Side-chain requirements of a nanobody against 1,4-dihydroxy-2-naphthoyl-CoA hydrolase

This site on 1,4-dihydroxy-2-naphthoyl-CoA hydrolase from Actinomycetota posed a mixed chemical problem: a binder had to cover nonpolar helix and strand surfaces while accommodating nearby charges and backbone groups. All structures and outcomes here were computed predictions, untested by experiment.

Target sequence: MLRTAGTLVERMGIELVEAAPERLVATMPVAGNTQPYGLLHGGASVVLAETLGSVGAALHAGPDRVAVGVDVNATHHRAVREGTVTGTAEPLHLGRTTASYQVVVTDEAGRRVCTARITSQLRDAPPR

Starting nanobody: EVQLLESGGGLVQPGGSLRLSCAASGRGYSLYSLAWFRQAPGKERELVSEIDMFGRTEYADSVKGRFTISRDNSKNTLYLQMNSLKPEDTAVYYCNAIRSLFRRGTEYWGQGTLVTVSS

The two are predicted to dock like this:
């Protein structure tokens, strides 16, 4: 089983709400994820997006393959000082060897905070 | 919140087969790691098999090669195919669910279904 104790996802308070290859949703608190001026760190939005893209790619790949992240692109549109942000991922491409997701991070009012594109390579799972 | 109900237990001869089902109700079934546990009389409950949200499986050594866990997220159902059954497989079998990536909230358990392997 996947363990999240001591992981970045646990430390950042990221919680998965919905997960299927065609759509993923997760939340992340602003508190604990701020930059020095008290705003949500842009990198925290990127971690949320990467998490969603990676989970989506892994679901698409199935139990006998793995998804390896190869590209992250993000644009930050709006600052957030408090509350919870929501990441929503939808596929741009679900292929045999690659999967790409767009992730949009929104604030509690539904305003766009960050737009990201996550690309993963799909490979056969190695022996451990 | 998830409710779990097992079925498919019964009396079977050694070498026989049974298929257990666990019907789940509630939201977010696909987000859970699911498992079968068993408890024989006078013994502690033990893990039999588990399957995570990605479909990756683990088995107790005592059942490897004989039991197969699977899940059908479209039917909110967990299965355990039990082949080559032995008297030591006799137990009450329980369905278990816990959040797969984020261990928040309570583990959920079914009521159990009895499997008896006897001549």

Residues were numbered sequentially along each chain, without an antibody numbering scheme. Initially, the binder's Leu31 (CDR1), Met53 (CDR2), Arg99 and Phe102 (both CDR3) gathered around the target's strand residue Leu16. In CDR2, Phe54 covered the target helix bearing Val55, Ala58 and Leu59, and Arg56 rested on target Pro63. Each variant was made from, and compared with, the best design so far, called the template.

Variant 1. In the computational screen, tyrosine in place of Leu31 with isoleucine in place of Met53 was predicted to weaken binding. Tyr31 kept target Leu16 and Val17 but lost Ala19, while Ile53 moved from target Leu16 to Leu59. Binder Arg99 exchanged its hydrogen bond to the target's Leu16 backbone for a salt bridge with Glu15. A looser hold on the strand may explain the loss.

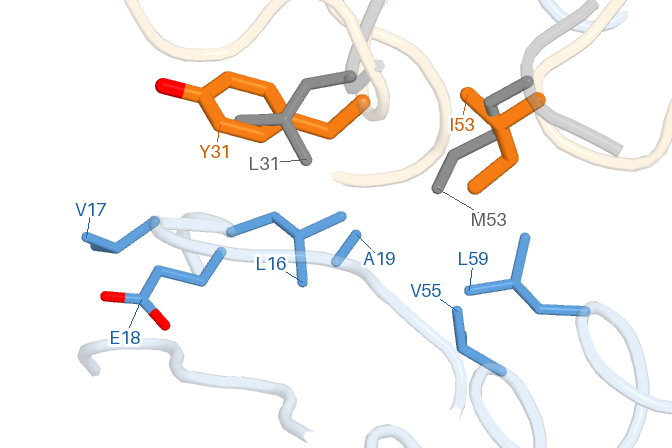
Tyr31 and Ile53 near target Leu16, Val17, Ala19 and Leu59, with old side chains gray, new ones orange and target residues blue. Only one of the repeated predictions is pictured each time, with dashes for its possible hydrogen bonds; the discussion ignores those that don't recur across predictions.

Variant 2. The predicted outcome of serine in place of Thr57, tyrosine in place of Leu101 and threonine in place of Phe102 was improved engagement. Leu101 had only grazed the target, whereas Tyr101 packed against its Val9, Leu16, Thr51 and Val55 and formed a backbone-to-backbone hydrogen bond with Leu16. Thr102 traded phenylalanine's packing for a hydrogen bond to target Glu15, and position 57 remained unengaged. Binder Arg99 gained a salt bridge to target Glu15, and Arg103 bonded to the target's Glu10 backbone. The ring spanning helices and strand plausibly helped, although no edit was isolated. This variant became the template.

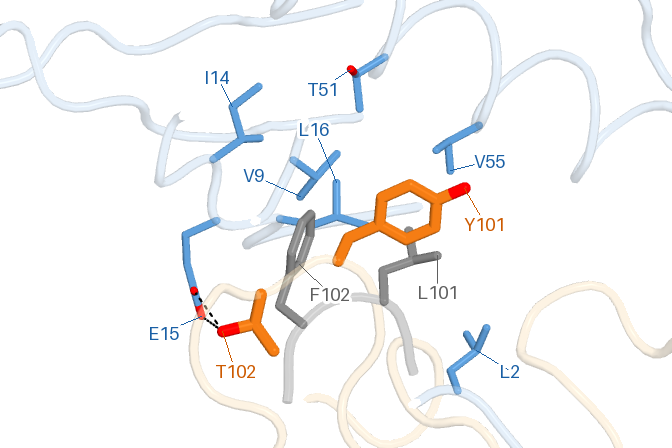
Tyr101 and Thr102 beside target Val9, Glu15, Leu16, Thr51 and Val55.

Variant 3. With aspartate in place of Glu58 and threonine in place of Ser100, the binder was expected to bind about as avidly as the template. Asp58 formed a new salt bridge with target Arg128, while position 100 shifted its faint contact from target Leu16 to Thr4. The bridge brought no evident benefit, perhaps because water competes for charges at a chain terminus. Neither edit was kept.

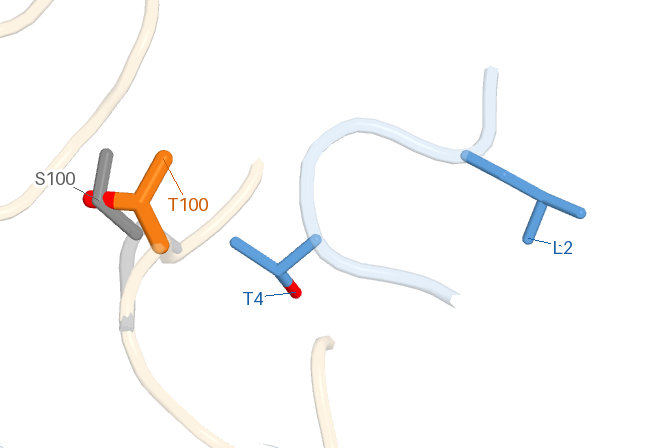
Thr100 near target Leu2 and Thr4.

Variant 4. The variant with tryptophan in place of Gly55, glutamate in place of Arg56 and histidine in place of Gly105 looked like a worse binder in the model. Trp55 packed on target Leu59, Gly62 and Pro63, but Glu56 left Pro63 and His105 found no steady partner. The pose shifted, adding polar contacts but breaking those of binder Arg99 with target Glu15, Ile98 with target Arg3 and Tyr101 with target Thr51. The CDR2 changes may have displaced CDR3.

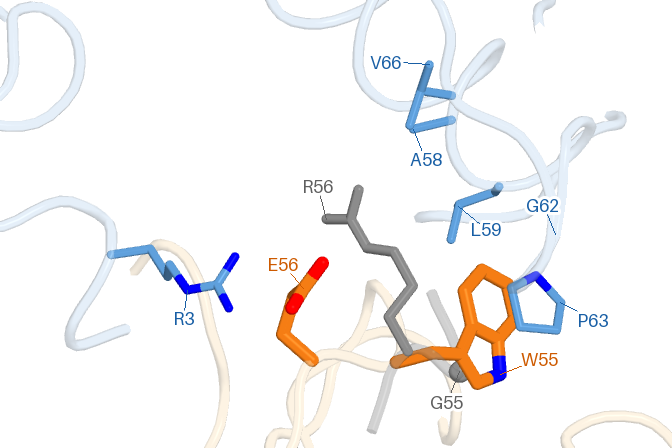
Trp55 and Glu56 with target Arg3, Leu59, Gly62 and Pro63.

Variant 5. Carrying proline in place of Ile98, leucine in place of Ser100 and tyrosine in place of Gly105, the binder formed a far weaker predicted interaction. Tyr105 gained packing and a hydrogen bond with target Arg3, but Pro98 lost target Leu2 and Leu100 only brushed the N-terminal segment. Binder Met53 also released target Leu16. Proline's restricted backbone may have distorted the base of CDR3.

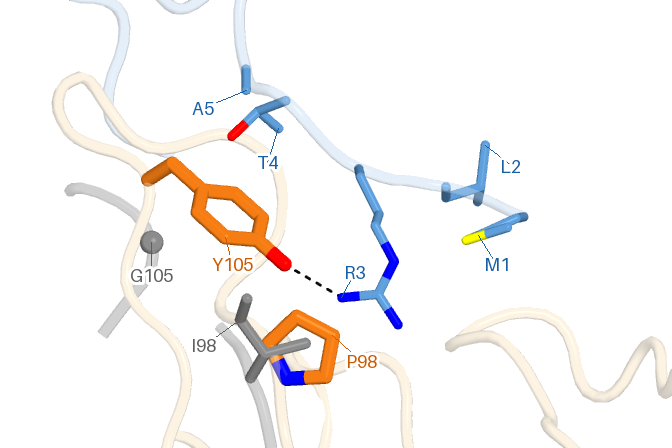
Tyr105 and Pro98 beside target Leu2, Arg3 and Thr4.

Variant 6. Against the target, the form with threonine in place of Ser100 and arginine in place of Gly105 was predicted to perform better. Where glycine had made no steady contact, Arg105 hydrogen-bonded to the target's Arg3 backbone and packed on Arg3 and Glu10. Binder Thr100, Met53 and Phe54 gained packing on target Leu2, and binder Asp52 on Met1. Since Thr100 had brought no net gain in variant 3, arginine's reach and hydrogen-bond donors seemed the likelier cause, possibly aided by threonine. This variant became the template.

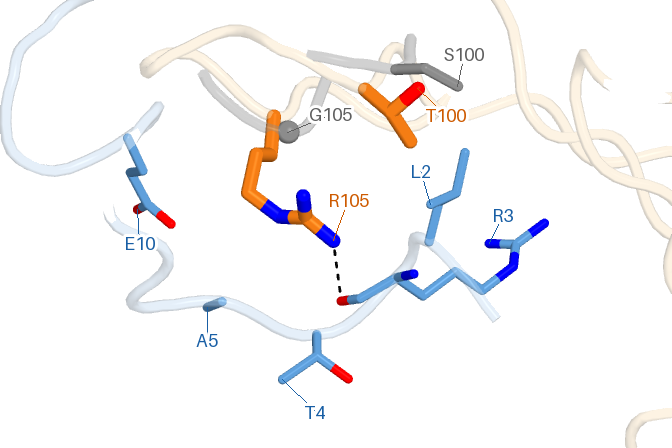
Arg105 and Thr100 with target Leu2, Arg3 and Glu10.

Variant 7. Tyrosine in place of Ile98 with valine in place of Arg105 was predicted to weaken binding greatly. Tyr98 still packed on target Arg3, but the short, nonpolar Val105 lost the hydrogen bond and only skimmed target Glu10. CDR2 also lost contacts with target Met1 and Leu2, suggesting a loosened N-terminal segment.

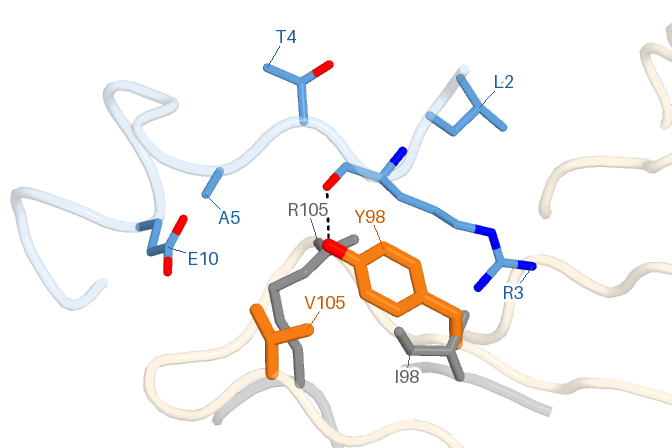
Val105 and Tyr98 near target Leu2, Arg3 and Glu10.

Variant 8. The computed outcome of leucine in place of Arg56 and histidine in place of Ser57 was a loss of engagement. Arg56 had packed on target Met1 and Pro63, whereas the shorter Leu56 only grazed Pro63 and Arg128. His57 added a backbone hydrogen bond with target Arg128, apparently too little to offset further CDR2 contacts lost at target Met1 and Leu2.

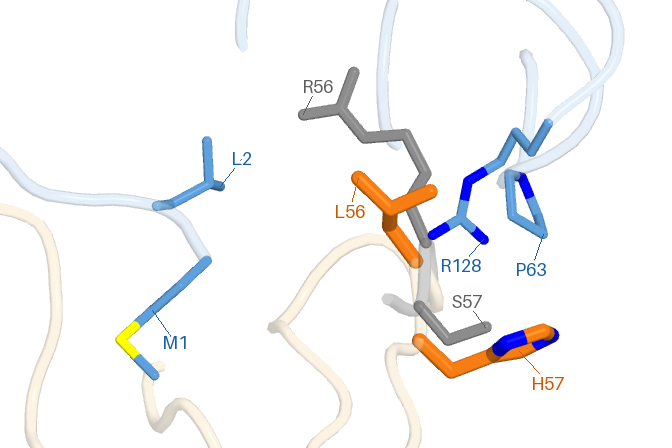
Leu56 and His57 with target Met1, Leu2, Pro63 and Arg128.

Variant 9. With proline in place of Tyr101 and phenylalanine in place of Thr102, the binder was expected to bind far less avidly. Pro101 retained only target Leu2, losing the other packing and the backbone bond to Leu16, consistent with proline's lack of an aromatic ring and amide hydrogen. Phe102 packed on target Glu15 and Leu16, where the template's threonine had touched only lightly, but did not compensate.

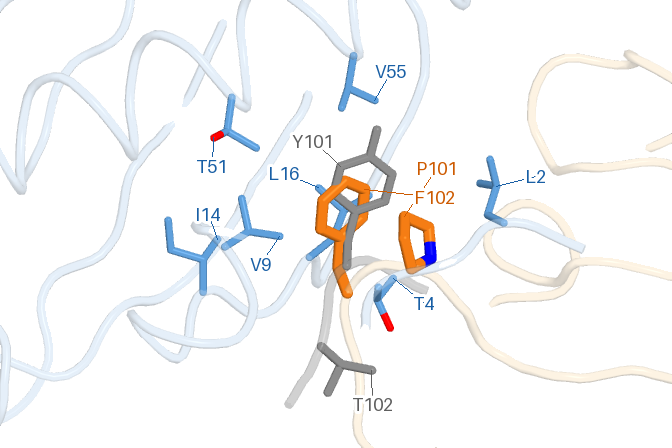
Pro101 and Phe102 near target Leu2, Val9, Leu16, Thr51 and Val55.

Variant 10. The variant with methionine in place of Leu31 and serine in place of Arg105 looked like a worse binder in the model. Met31 kept leucine's strand contacts and added target Glu18, but Ser105 had no steady partner. Binder Arg103 also lost its bond to the target's Glu10 backbone. As in variant 7, shortening position 105 probably mattered.

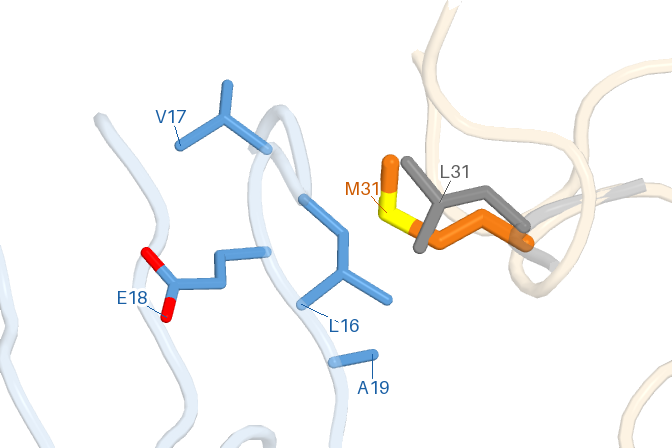
Met31 along target Leu16, Val17, Glu18 and Ala19.

Variant 11. Carrying tyrosine in place of Asp52, leucine in place of Phe54 and alanine in place of Thr102, the binder formed a much weaker predicted interaction. Tyr52 abandoned target Met1 and Leu2, Leu54 kept target Ala58 and Leu59 but lost Leu2 and Val55, and Ala102 remained marginal. Leucine may have been too small to span helix and N-terminus, and tyrosine too bulky for its position.

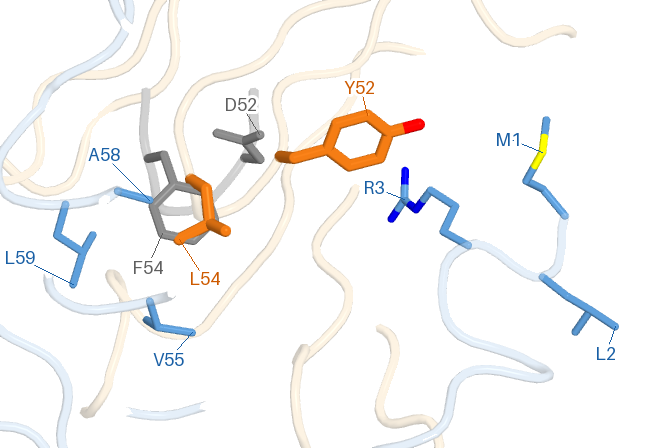
Leu54 and Tyr52 with target Met1, Leu2, Val55, Ala58 and Leu59.

Variant 12. The form with tyrosine in place of Leu31, lysine in place of Arg99 and glutamine in place of Arg103 was predicted to perform far worse. Tyr31 added a hydrogen bond to the target's Val17 backbone, and Lys99 preserved both of arginine's polar contacts. Gln103, however, lost the hydrogen bonds to the target's Glu10 and Arg11 backbone and instead packed on Gly13. That loss, with reduced CDR2 packing on target Met1, offered the likeliest explanation.

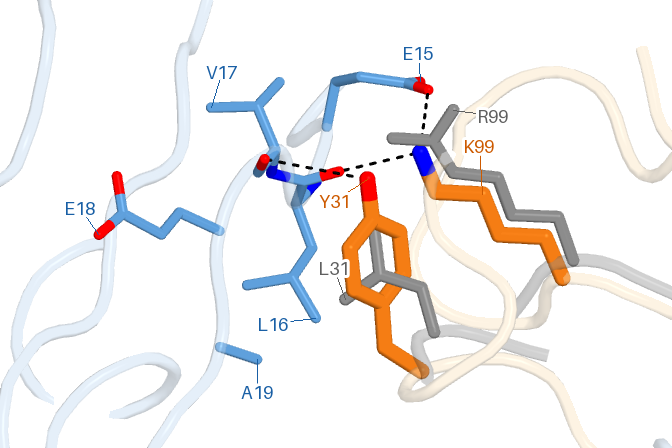
Tyr31 and Lys99 beside target Glu15, Leu16, Val17 and Ala19.

Variant 13. In the screen, aspartate in place of Ser33, tyrosine in place of Gly55 and phenylalanine in place of Tyr101 were together predicted to weaken binding. Position 33 stayed marginal, and Tyr55 gained packing on target Pro63. Phe101 kept all of tyrosine's contacts except target Leu2, while binder Met53 lost target Leu2 and Leu16. The hydroxyl may have helped hold Leu2, but the other edits confounded this reading.

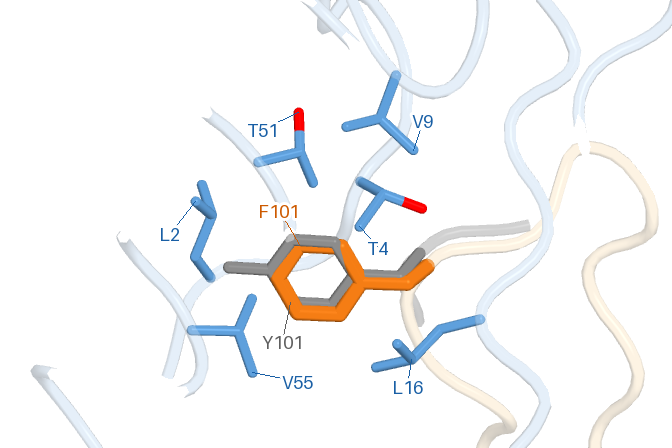
Phe101 among target Leu2, Val9, Leu16, Thr51 and Val55.

Variant 14. The predicted outcome of aspartate in place of Arg56 and proline in place of Tyr101 was a large loss. The complex could not be modelled reliably, so no new contacts could be assigned. The replaced residues had held the target's Met1, Pro63 and the patch around Leu16, and Pro101 had already accompanied a large loss in variant 9.

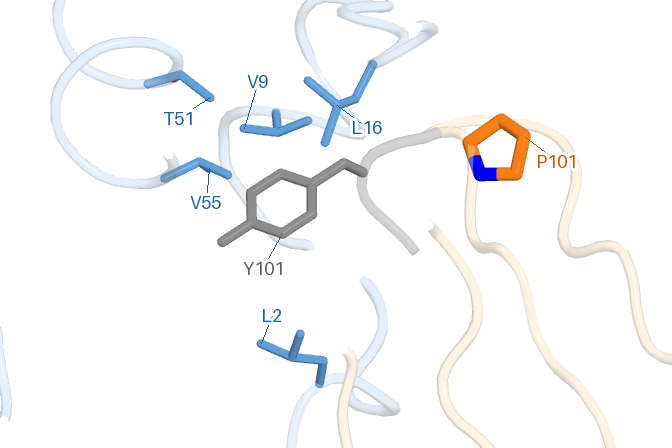
Pro101, laid onto the template's pose, near target Leu2, Val9, Leu16, Thr51 and Val55.

Variant 15. With phenylalanine in place of Asp52 and isoleucine in place of Thr100, the binder was expected to bind much less avidly. Both positions still packed on target Leu2, but Phe52 lost Met1. Binder Glu50, Met53 and Leu31 also released target Met1, Leu2 and Ala19, respectively, although new contacts appeared elsewhere. As in variant 11, a ring at position 52 may have crowded the target's N-terminus.

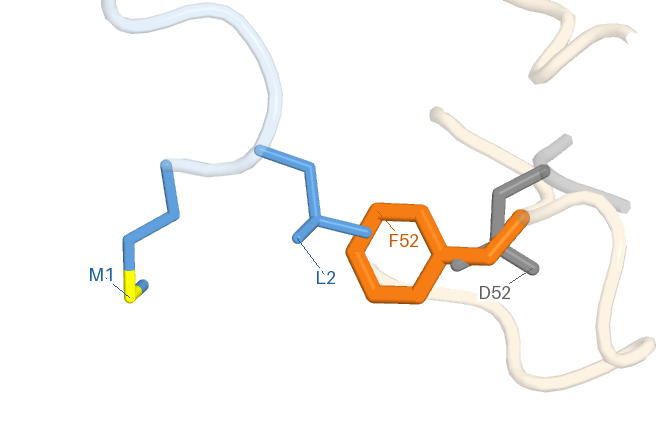
Phe52 beside target Met1 and Leu2.

Variant 16. The variant with proline in place of Ser57, valine in place of Ile98 and phenylalanine in place of Tyr101 looked like a worse binder in the model. Position 57 remained peripheral, and the shorter Val98 loosened its packing on target Arg3. Phe101 again lost target Leu2, as did binder Asp52 and Met53. Binder Arg56 also approached target Arg128, a potentially repulsive pairing.

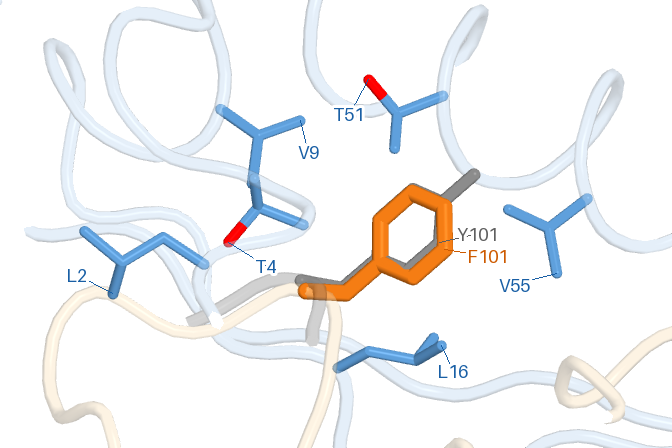
Phe101 with target Leu2, Val9, Leu16, Thr51 and Val55.

Variant 17. Carrying phenylalanine in place of Leu31 and methionine in place of Thr100, the binder formed a far weaker predicted interaction. Phe31 extended its strand packing to target Glu18, but Met100 lost threonine's contact with target Leu2. Binder Met53 released target Leu2 and Leu16, and binder Glu50 released Met1. Either larger side chain may have disturbed this neighboring packing.

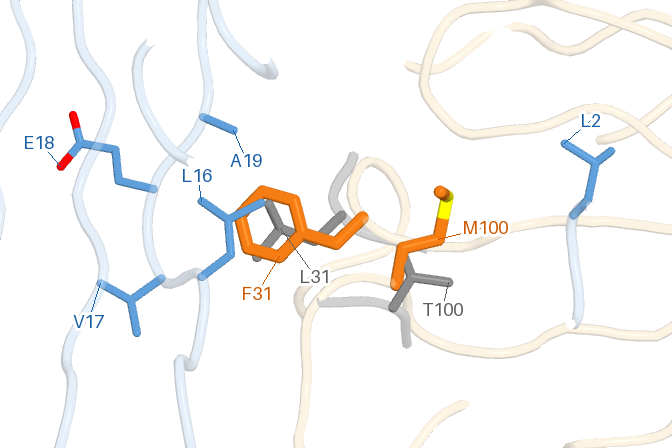
Phe31 and Met100 near target Leu2, Leu16, Val17, Glu18 and Ala19.

Variant 6 remained the best design, with a confidently modelled interface and predicted binding far stronger than at the start. It carried Ser57, Tyr101 and Thr102 from variant 2, plus Thr100 and Arg105.

Final nanobody: EVQLLESGGGLVQPGGSLRLSCAASGRGYSLYSLAWFRQAPGKERELVSEIDMFGRSEYADSVKGRFTISRDNSKNTLYLQMNSLKPEDTAVYYCNAIRTYTRRRTEYWGQGTLVTVSS

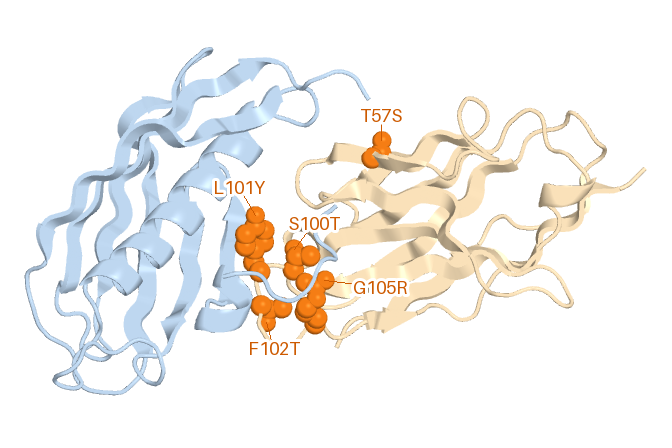
The final complex, with the target pale blue, the binder pale orange and side chains differing from the start as orange spheres.

Overall, the predictions favored a binder that held the target's N-terminus together with the nonpolar patch around Leu16, although edits came in groups and individual roles were inferred. Binder position 101 favored tyrosine, with its ring across the patch and its backbone bonded to the strand. Leu31, Met53 and Phe54 supplied further nonpolar packing. Long, positive side chains suited the polar rim: Arg99 met target Glu15, Arg103 and Arg105 bonded to target backbone, and Arg56 reached target Met1 and Pro63. Compact Asp52 and Thr100 fitted beside target Leu2, while binder Glu50, Asn96, Ile98 and Glu107 surrounded target Arg3.

The predictions disfavored proline at binder positions 98 and 101, aromatic rings at 31, 52 and 55, larger nonpolar residues at 100, and shorter replacements for the arginines at 56, 103 and 105. Added peripheral contacts did not offset a weakened hold on the target's Met1, Leu2 and Leu16.